# Nanobody variants against a DUF721 protein

The target is a DUF721 domain-containing protein from the Bacteroidota/Chlorobiota group: MPADGPRPLGEVLKEVIDELGVQEEVDEARVVETWASLAGEKINSVTESAWMKGSTLYVKITSAAWRQELHMNRRKWRDRLNGALEAELVDEIVFR

The starting binder is a 112-residue nanobody: EVQLVESGGGLVQAGGSLRLSCVASGITLDDNMMAWYRQPPGNERDWVATIGTTLIDYADSVKGRFTVSRDNAKNTLYLQMNSLEPEDTATYYCWDFDNDIWGQGTLVTVSS

Folding the sequences together gives this model.
Amino acid sequence: MPADGPRPLGEVLKEVIDELGVQEEVDEARVVETWASLAGEKINSVTESAWMKGSTLYVKITSAAWRQELHMNRRKWRDRLNGALEAELVDEIVFR
Amino acid sequence: EVQLVESGGGLVQAGGSLRLSCVASGITLDDNMMAWYRQPPGNERDWVATIGTTLIDYADSVKGRFTVSRDNAKNTLYLQMNSLEPEDTATYYCWDFDNDIWGQGTLVTVSS
Repeated sequence: MPADGPRPLGEVLKEVIDELGVQEEVDEARVVETWASLAGEKINSVTESAWMKGSTLYVKITSAAWRQELHMNRRKWRDRLNGALEAELVDEIVFR
Repeated sequence: EVQLVESGGGLVQAGGSLRLSCVASGITLDDNMMAWYRQPPGNERDWVATIGTTLIDYADSVKGRFTVSRDNAKNTLYLQMNSLEPEDTATYYCWDFDNDIWGQGTLVTVSS
């Protein structure tokens, strides 16, 4: 069988789009999992949810006092998170 | 070398008091988020108290009896434990959230 010739543009474009979508989902899962590992048991116990939107990590905190403390140190947490990820995946962390 | 070293544990009668110390070396505590945890024999490690920039919080089981504080001039975190109960028997650990460093622990035994 001869090697495959040029593939239809629609097929190649679909594969690139699928791979980009999968990579983004993998990266977002890595960010959320790495945050949970860094935060430790107590912060996780006051965390309702965490998710990515774009390059921002959102973390919903059920305690106002813990939310304030985390917010004041959000850039330190971001830098540690990116350090642990070994990549600059997160531009900011928002504690809600 | 960066490390946290706990001390002040020991055997005490119920109703007694102890003060635990956690001395940091190789880092400056400043206003780092620091915590005390404890591990009762045969059980999981439980959160006890946290002190941060603006935060001081305690587990319900120790609230009113334990006080966390720090002395930055001595680079030391403290846990004052009053009105000790046998249920407070555990190995106590300090943890630096900012650097993700644990101490090696100090044993507290409260006898009835």

Numbering runs sequentially along each chain, without an antibody scheme. The site is helical. Binder M33, T50, L55 and D57 gather around target W66, while binder T53, T54 and L55 hydrogen-bond to target E69 through their backbone. In CDR3, F97 rests against target I43 and W77, and D98 forms a salt bridge with target K76.

All structures and outcomes here are computational predictions, untested by experiment. Every swap is in the binder, and each variant is compared with the parent, the best design so far.

## T54S/L55N

With T54S/L55N, predicted binding suffers greatly. In the parent, these CDR2 residues hold target E69, with T54 also touching target M72 and L55 covering target A65 and W66. The variant has no reliable pose, perhaps because both swaps remove nonpolar surface.

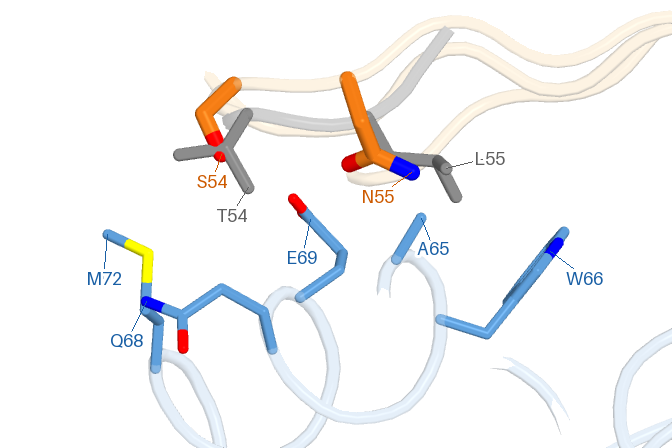
T54S/L55N laid onto the parent's pose near target W66, E69 and M72, with old side chains gray, new ones orange and target residues blue. Only one of the repeated predictions is pictured each time, with dashes for its possible hydrogen bonds; a bond that most other predictions lack is treated as absent in the text.

## G52D/D100L

Incorporating G52D/D100L is expected to reduce affinity sharply. G52 only grazes target E69, as D100 does target R80. The variant cannot be placed with confidence; an aspartate beside E69 could bring both crowding and charge repulsion.

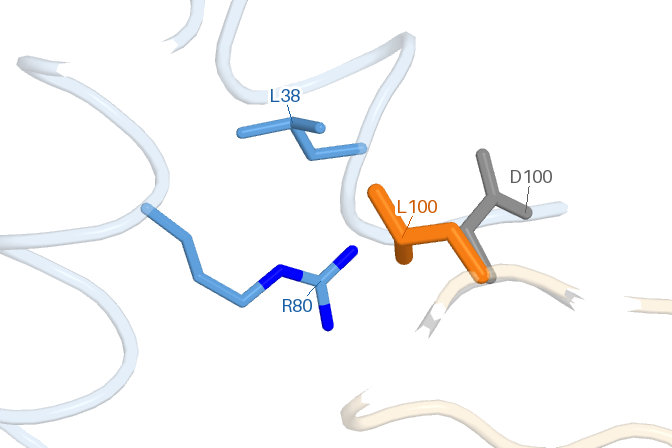
D100L laid onto the parent's pose, with target L38 and R80.

## T54I/L55Q

Judged against the parent, T54I/L55Q confers much weaker predicted binding, and its pose is uncertain. Isoleucine gives up threonine's hydrogen bond to target E69, while glutamine puts a polar amide where leucine covered target A65 and W66. Either could be responsible.

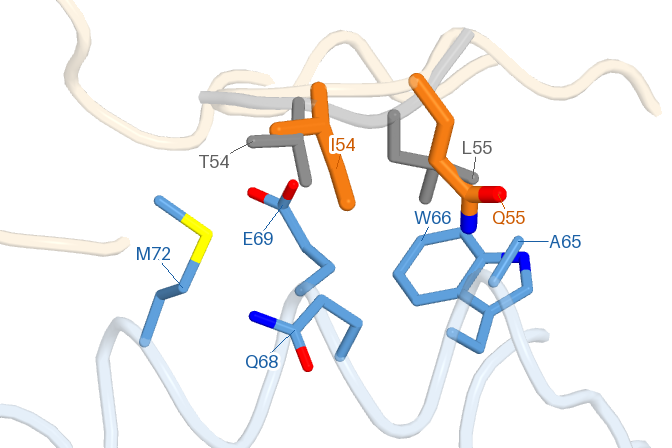
T54I/L55Q with target A65, W66, Q68, E69 and M72.

## D57S/F97P

For D57S/F97P, modelled binding falls steeply, leaving no dependable pose. D57 hydrogen-bonds to target W66 in the parent, and F97 meets target I43, W77 and R80. Serine shortens the reach toward W66; proline removes an aromatic ring and constrains the CDR3 backbone.

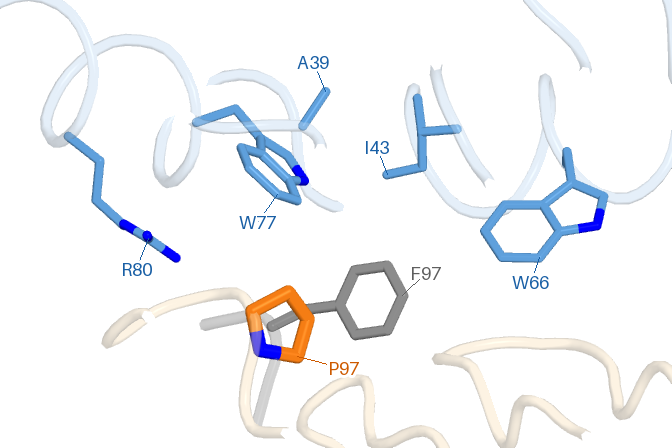
F97P laid onto the parent's pose, with target I43, W66, W77 and R80.

## T54V/W95Y

Introducing T54V/W95Y is predicted to boost affinity. Valine replaces threonine's hydroxyl with a methyl, losing the side-chain hydrogen bond to target E69 but keeping the backbone one. It lies against target Q68, E69 and M72, whose side-chain carbons plausibly suit it. Neither residue at 95 makes steady target contact, though an indirect contribution is possible. This variant becomes the parent.

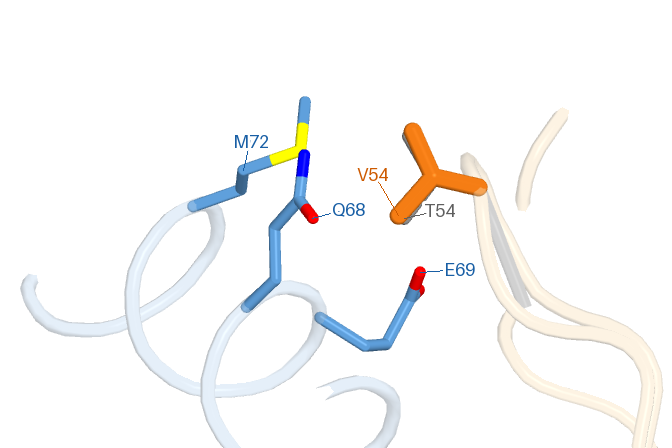
T54V with target Q68, E69 and M72.

## T53P/L55I

Relative to the new parent, T53P/L55I greatly diminishes computed binding, and no convincing pose emerges. T53 touches target M72 and bonds through its backbone to target E69, but proline has no backbone NH to donate. Isoleucine's earlier branch may also fit target A65 and W66 less well than leucine does.

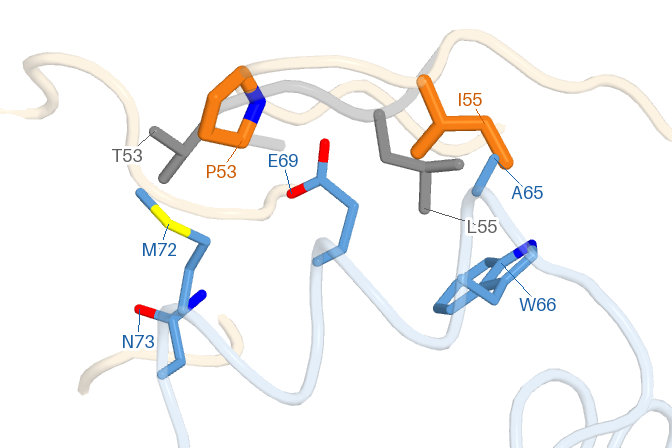
T53P/L55I with target A65, W66, E69 and M72.

## D98F/D100M

With D98F/D100M, predicted binding improves. F98 trades the salt bridge with target K76 for packing against target N73, K76 and W77, and its backbone bonds to target R80 as F97's ceases to. Where D100 only brushed R80, M100 reaches target L38. Added nonpolar contact seems to outweigh the lost charge pair, though the swaps are not tested separately. Both are carried forward, joining T54V/W95Y.

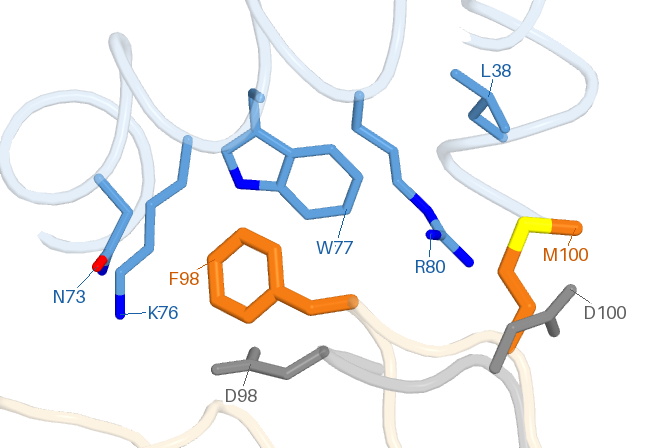
D98F/D100M with target L38, N73, K76, W77 and R80.

## G52K/D57S

Adding G52K/D57S is expected to cut affinity severely, and the pose becomes unreliable. Lysine could in principle pair with target E69, but glycine's spot beside it may have no room for a side chain. Serine also replaces the aspartate that bonds to target W66.

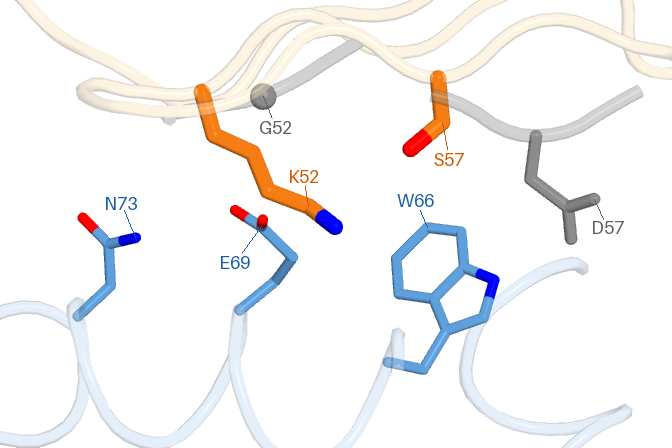
G52K/D57S with target W66, E69 and N73.

## T53H/F98T

Compared with the parent, T53H/F98T weakens modelled binding. H53 keeps the backbone bond to target E69 and contact with target M72, but loses threonine's side-chain bond. T98 retains target K76 and R80 without reaching N73 or W77. Binder V54 also leaves M72, and M100's new contact with R80 apparently cannot compensate.

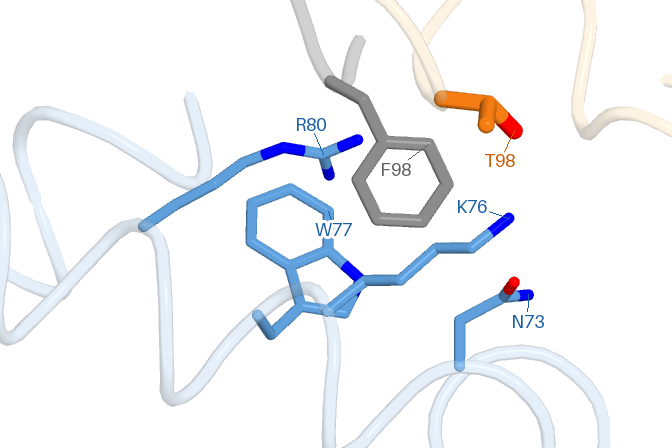
F98T with target N73, K76, W77 and R80.

## V54A/L55V

For V54A/L55V, predicted binding drops sharply. A54 no longer reaches target M72, while V55 keeps leucine's partners. Binder T53 loses its side-chain bond to target E69 and binder W47 leaves target W66, although D57 gains a salt bridge with target K42 and M100 meets target R80. Shorter side chains may pack more loosely, but the contacts only partly explain so large a fall.

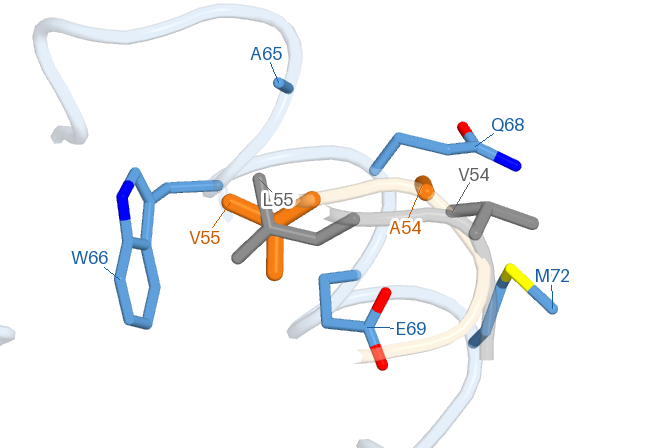
V54A/L55V with target A65, W66, Q68, E69 and M72.

## G52K/M100Q

Incorporating G52K/M100Q is predicted to lower affinity greatly, with no trustworthy pose. Lysine again adds bulk beside target E69, and glutamine offers target L38 a more polar partner than methionine. Their individual effects cannot be separated.

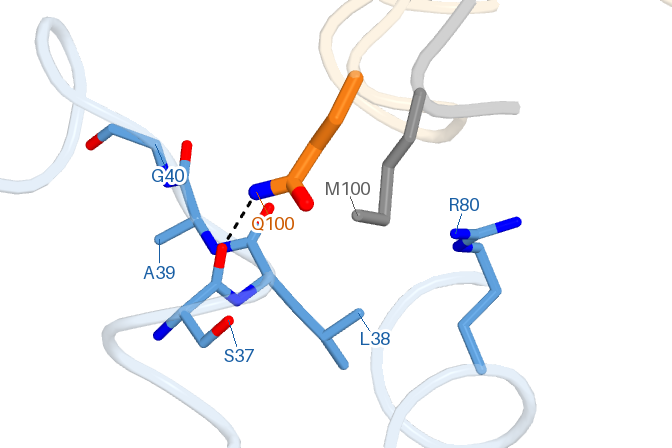
M100Q with target L38, A39 and R80.

## M33Y/N99Q

Judged against the parent, M33Y/N99Q gives far poorer computed binding and an unresolved pose. M33 in CDR1 fits against target I43, W66 and E69, whereas N99 only skims target R80. A rigid tyrosine ring displacing flexible methionine seems the likelier problem.

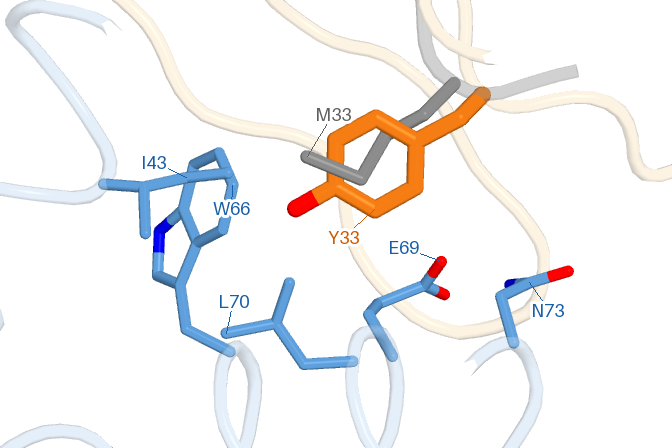
M33Y with target I43, W66, E69 and L70.

## T50M/G52N

With T50M/G52N, modelled binding suffers badly, and the binder has no assured placement. T50 sits against target W66 and G52 beside target E69. Both swaps add volume, which may push CDR2 away from this helix.

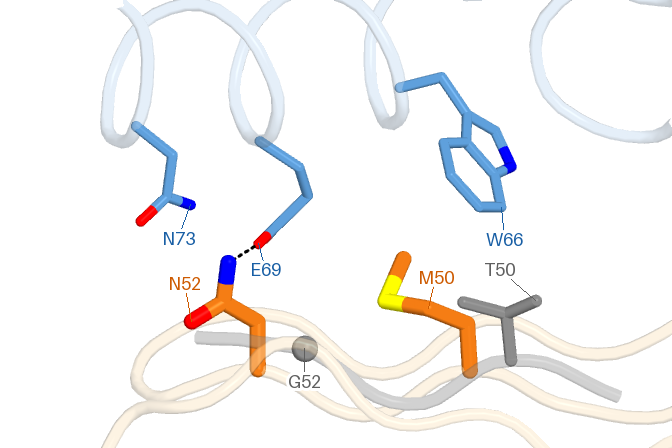
T50M/G52N with target W66, E69 and N73.

## M33A/F97Q

Introducing M33A/F97Q is expected to reduce affinity. A33 loses target I43 and W66 and scarcely reaches E69. Q97 keeps target I43 and W77 and gains a hydrogen bond to target A39's backbone, but loses W66. Binder W47 also leaves W66, T53 drops its side-chain bond to E69, and F98 exchanges packing on target N73 for R80. Thinner cover over W66 is a plausible cause.

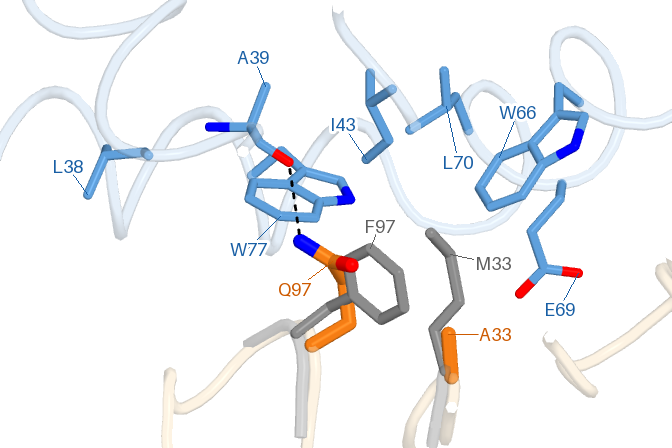
M33A/F97Q with target A39, I43, W66, E69 and W77.

## D57S/F98Y

Against the parent, D57S/F98Y confers diminished predicted binding. S57 still touches target W66 but loses the hydrogen bond. Y98 keeps only target K76, giving up N73, W77 and the backbone bond to R80, so the added hydroxyl may be hard to accommodate. Because a pose survives with S57, the partner swaps probably contributed to its earlier, larger losses.

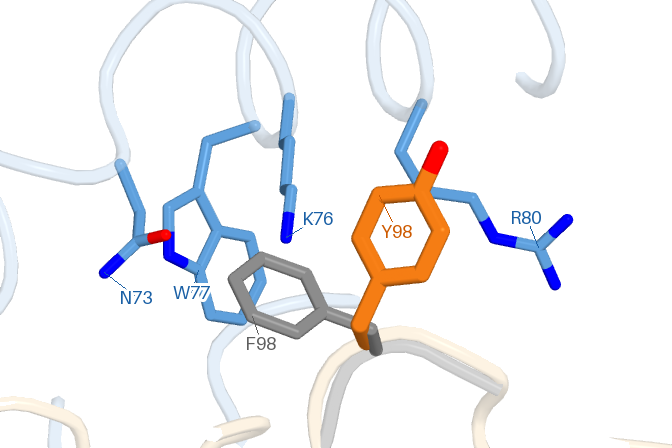
F98Y with target N73, K76, W77 and R80.

## D57Y/F98K

For D57Y/F98K, computed binding deteriorates greatly, and no pose is credible. Tyrosine is much bulkier than the aspartate bonded to target W66. Lysine replaces the ring against target W77 with a positive charge near target K76 and R80, where repulsion is likely.

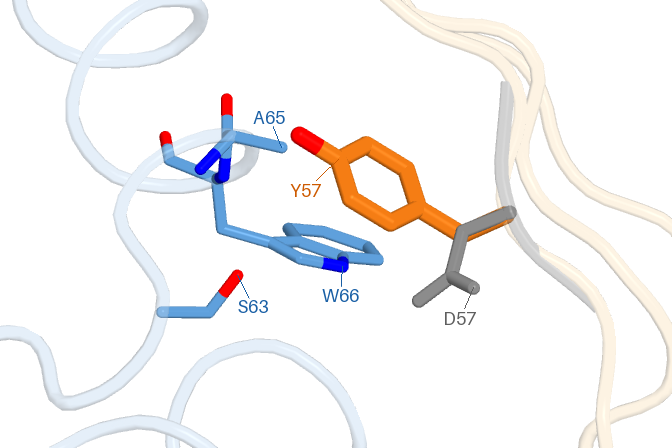
D57Y laid onto the parent's pose, with target S63, A65 and W66.

## D57P/F98L

Adding D57P/F98L is predicted to cost a great deal of affinity. Proline cannot reproduce the side-chain hydrogen bond to target W66 and may distort the backbone, while leucine lacks the flat ring that met target N73, K76 and W77. With the pose in doubt, neither swap can be singled out.

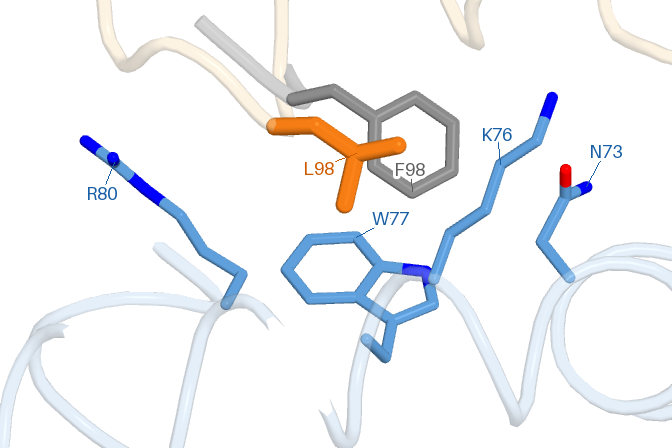
F98L with target N73, K76, W77 and R80.

## V54S/F98N

Beside the parent, V54S/F98N shows much weaker modelled binding. Backbone bonds to target E69 and R80 persist, but both positions lose all their packing, and binder T53 loses its side-chain bond to E69. Those backbone bonds alone appear insufficient.

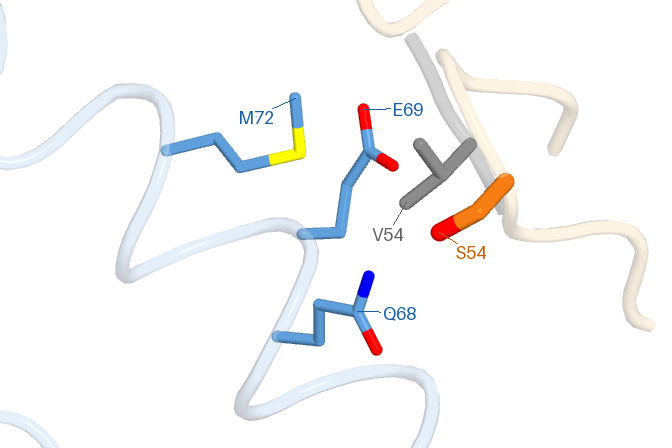
V54S with target Q68, E69 and M72.

## The final design

The best design carries T54V/W95Y/D98F/D100M: EVQLVESGGGLVQAGGSLRLSCVASGITLDDNMMAWYRQPPGNERDWVATIGTVLIDYADSVKGRFTVSRDNAKNTLYLQMNSLEPEDTATYYCYDFFNMIWGQGTLVTVSS

It is predicted to bind far better than the start, with moderate confidence in the modelled interface.

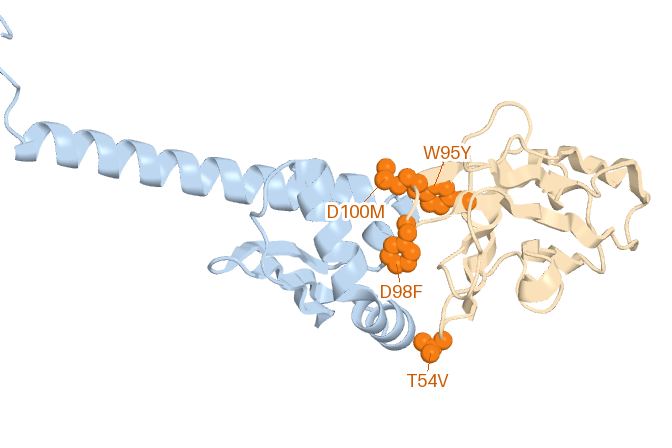
The final complex, with the target pale blue, the binder pale orange and side chains that differ from the start as orange spheres.

## What this target wants

Since swaps come in pairs, preferences at single positions are inferences. The predictions favor close, largely nonpolar cover over target W66 from binder M33, W47, T50, L55 and F97, with D57 supplying a hydrogen bond. They also favor a CDR2 whose backbone grips target E69 at 53 to 55, with glycine at 52, threonine's hydroxyl at 53, a compact hydrophobic valine at 54 and leucine at 55.

In CDR3, the favored arrangement is phenylalanine at 97 against target I43 and W77, phenylalanine at 98 across target N73, K76 and W77, and methionine at 100 reaching target L38.

The predictions argue against added bulk at 33, 50 and 52, proline at 53, 57 or 97, and shortening or adding polarity to the side chains at 33, 54, 55, 97 and 98. Even close substitutes for L55 or F98 appear only in variants with weaker predicted binding, so shape seems to matter alongside hydrophobicity.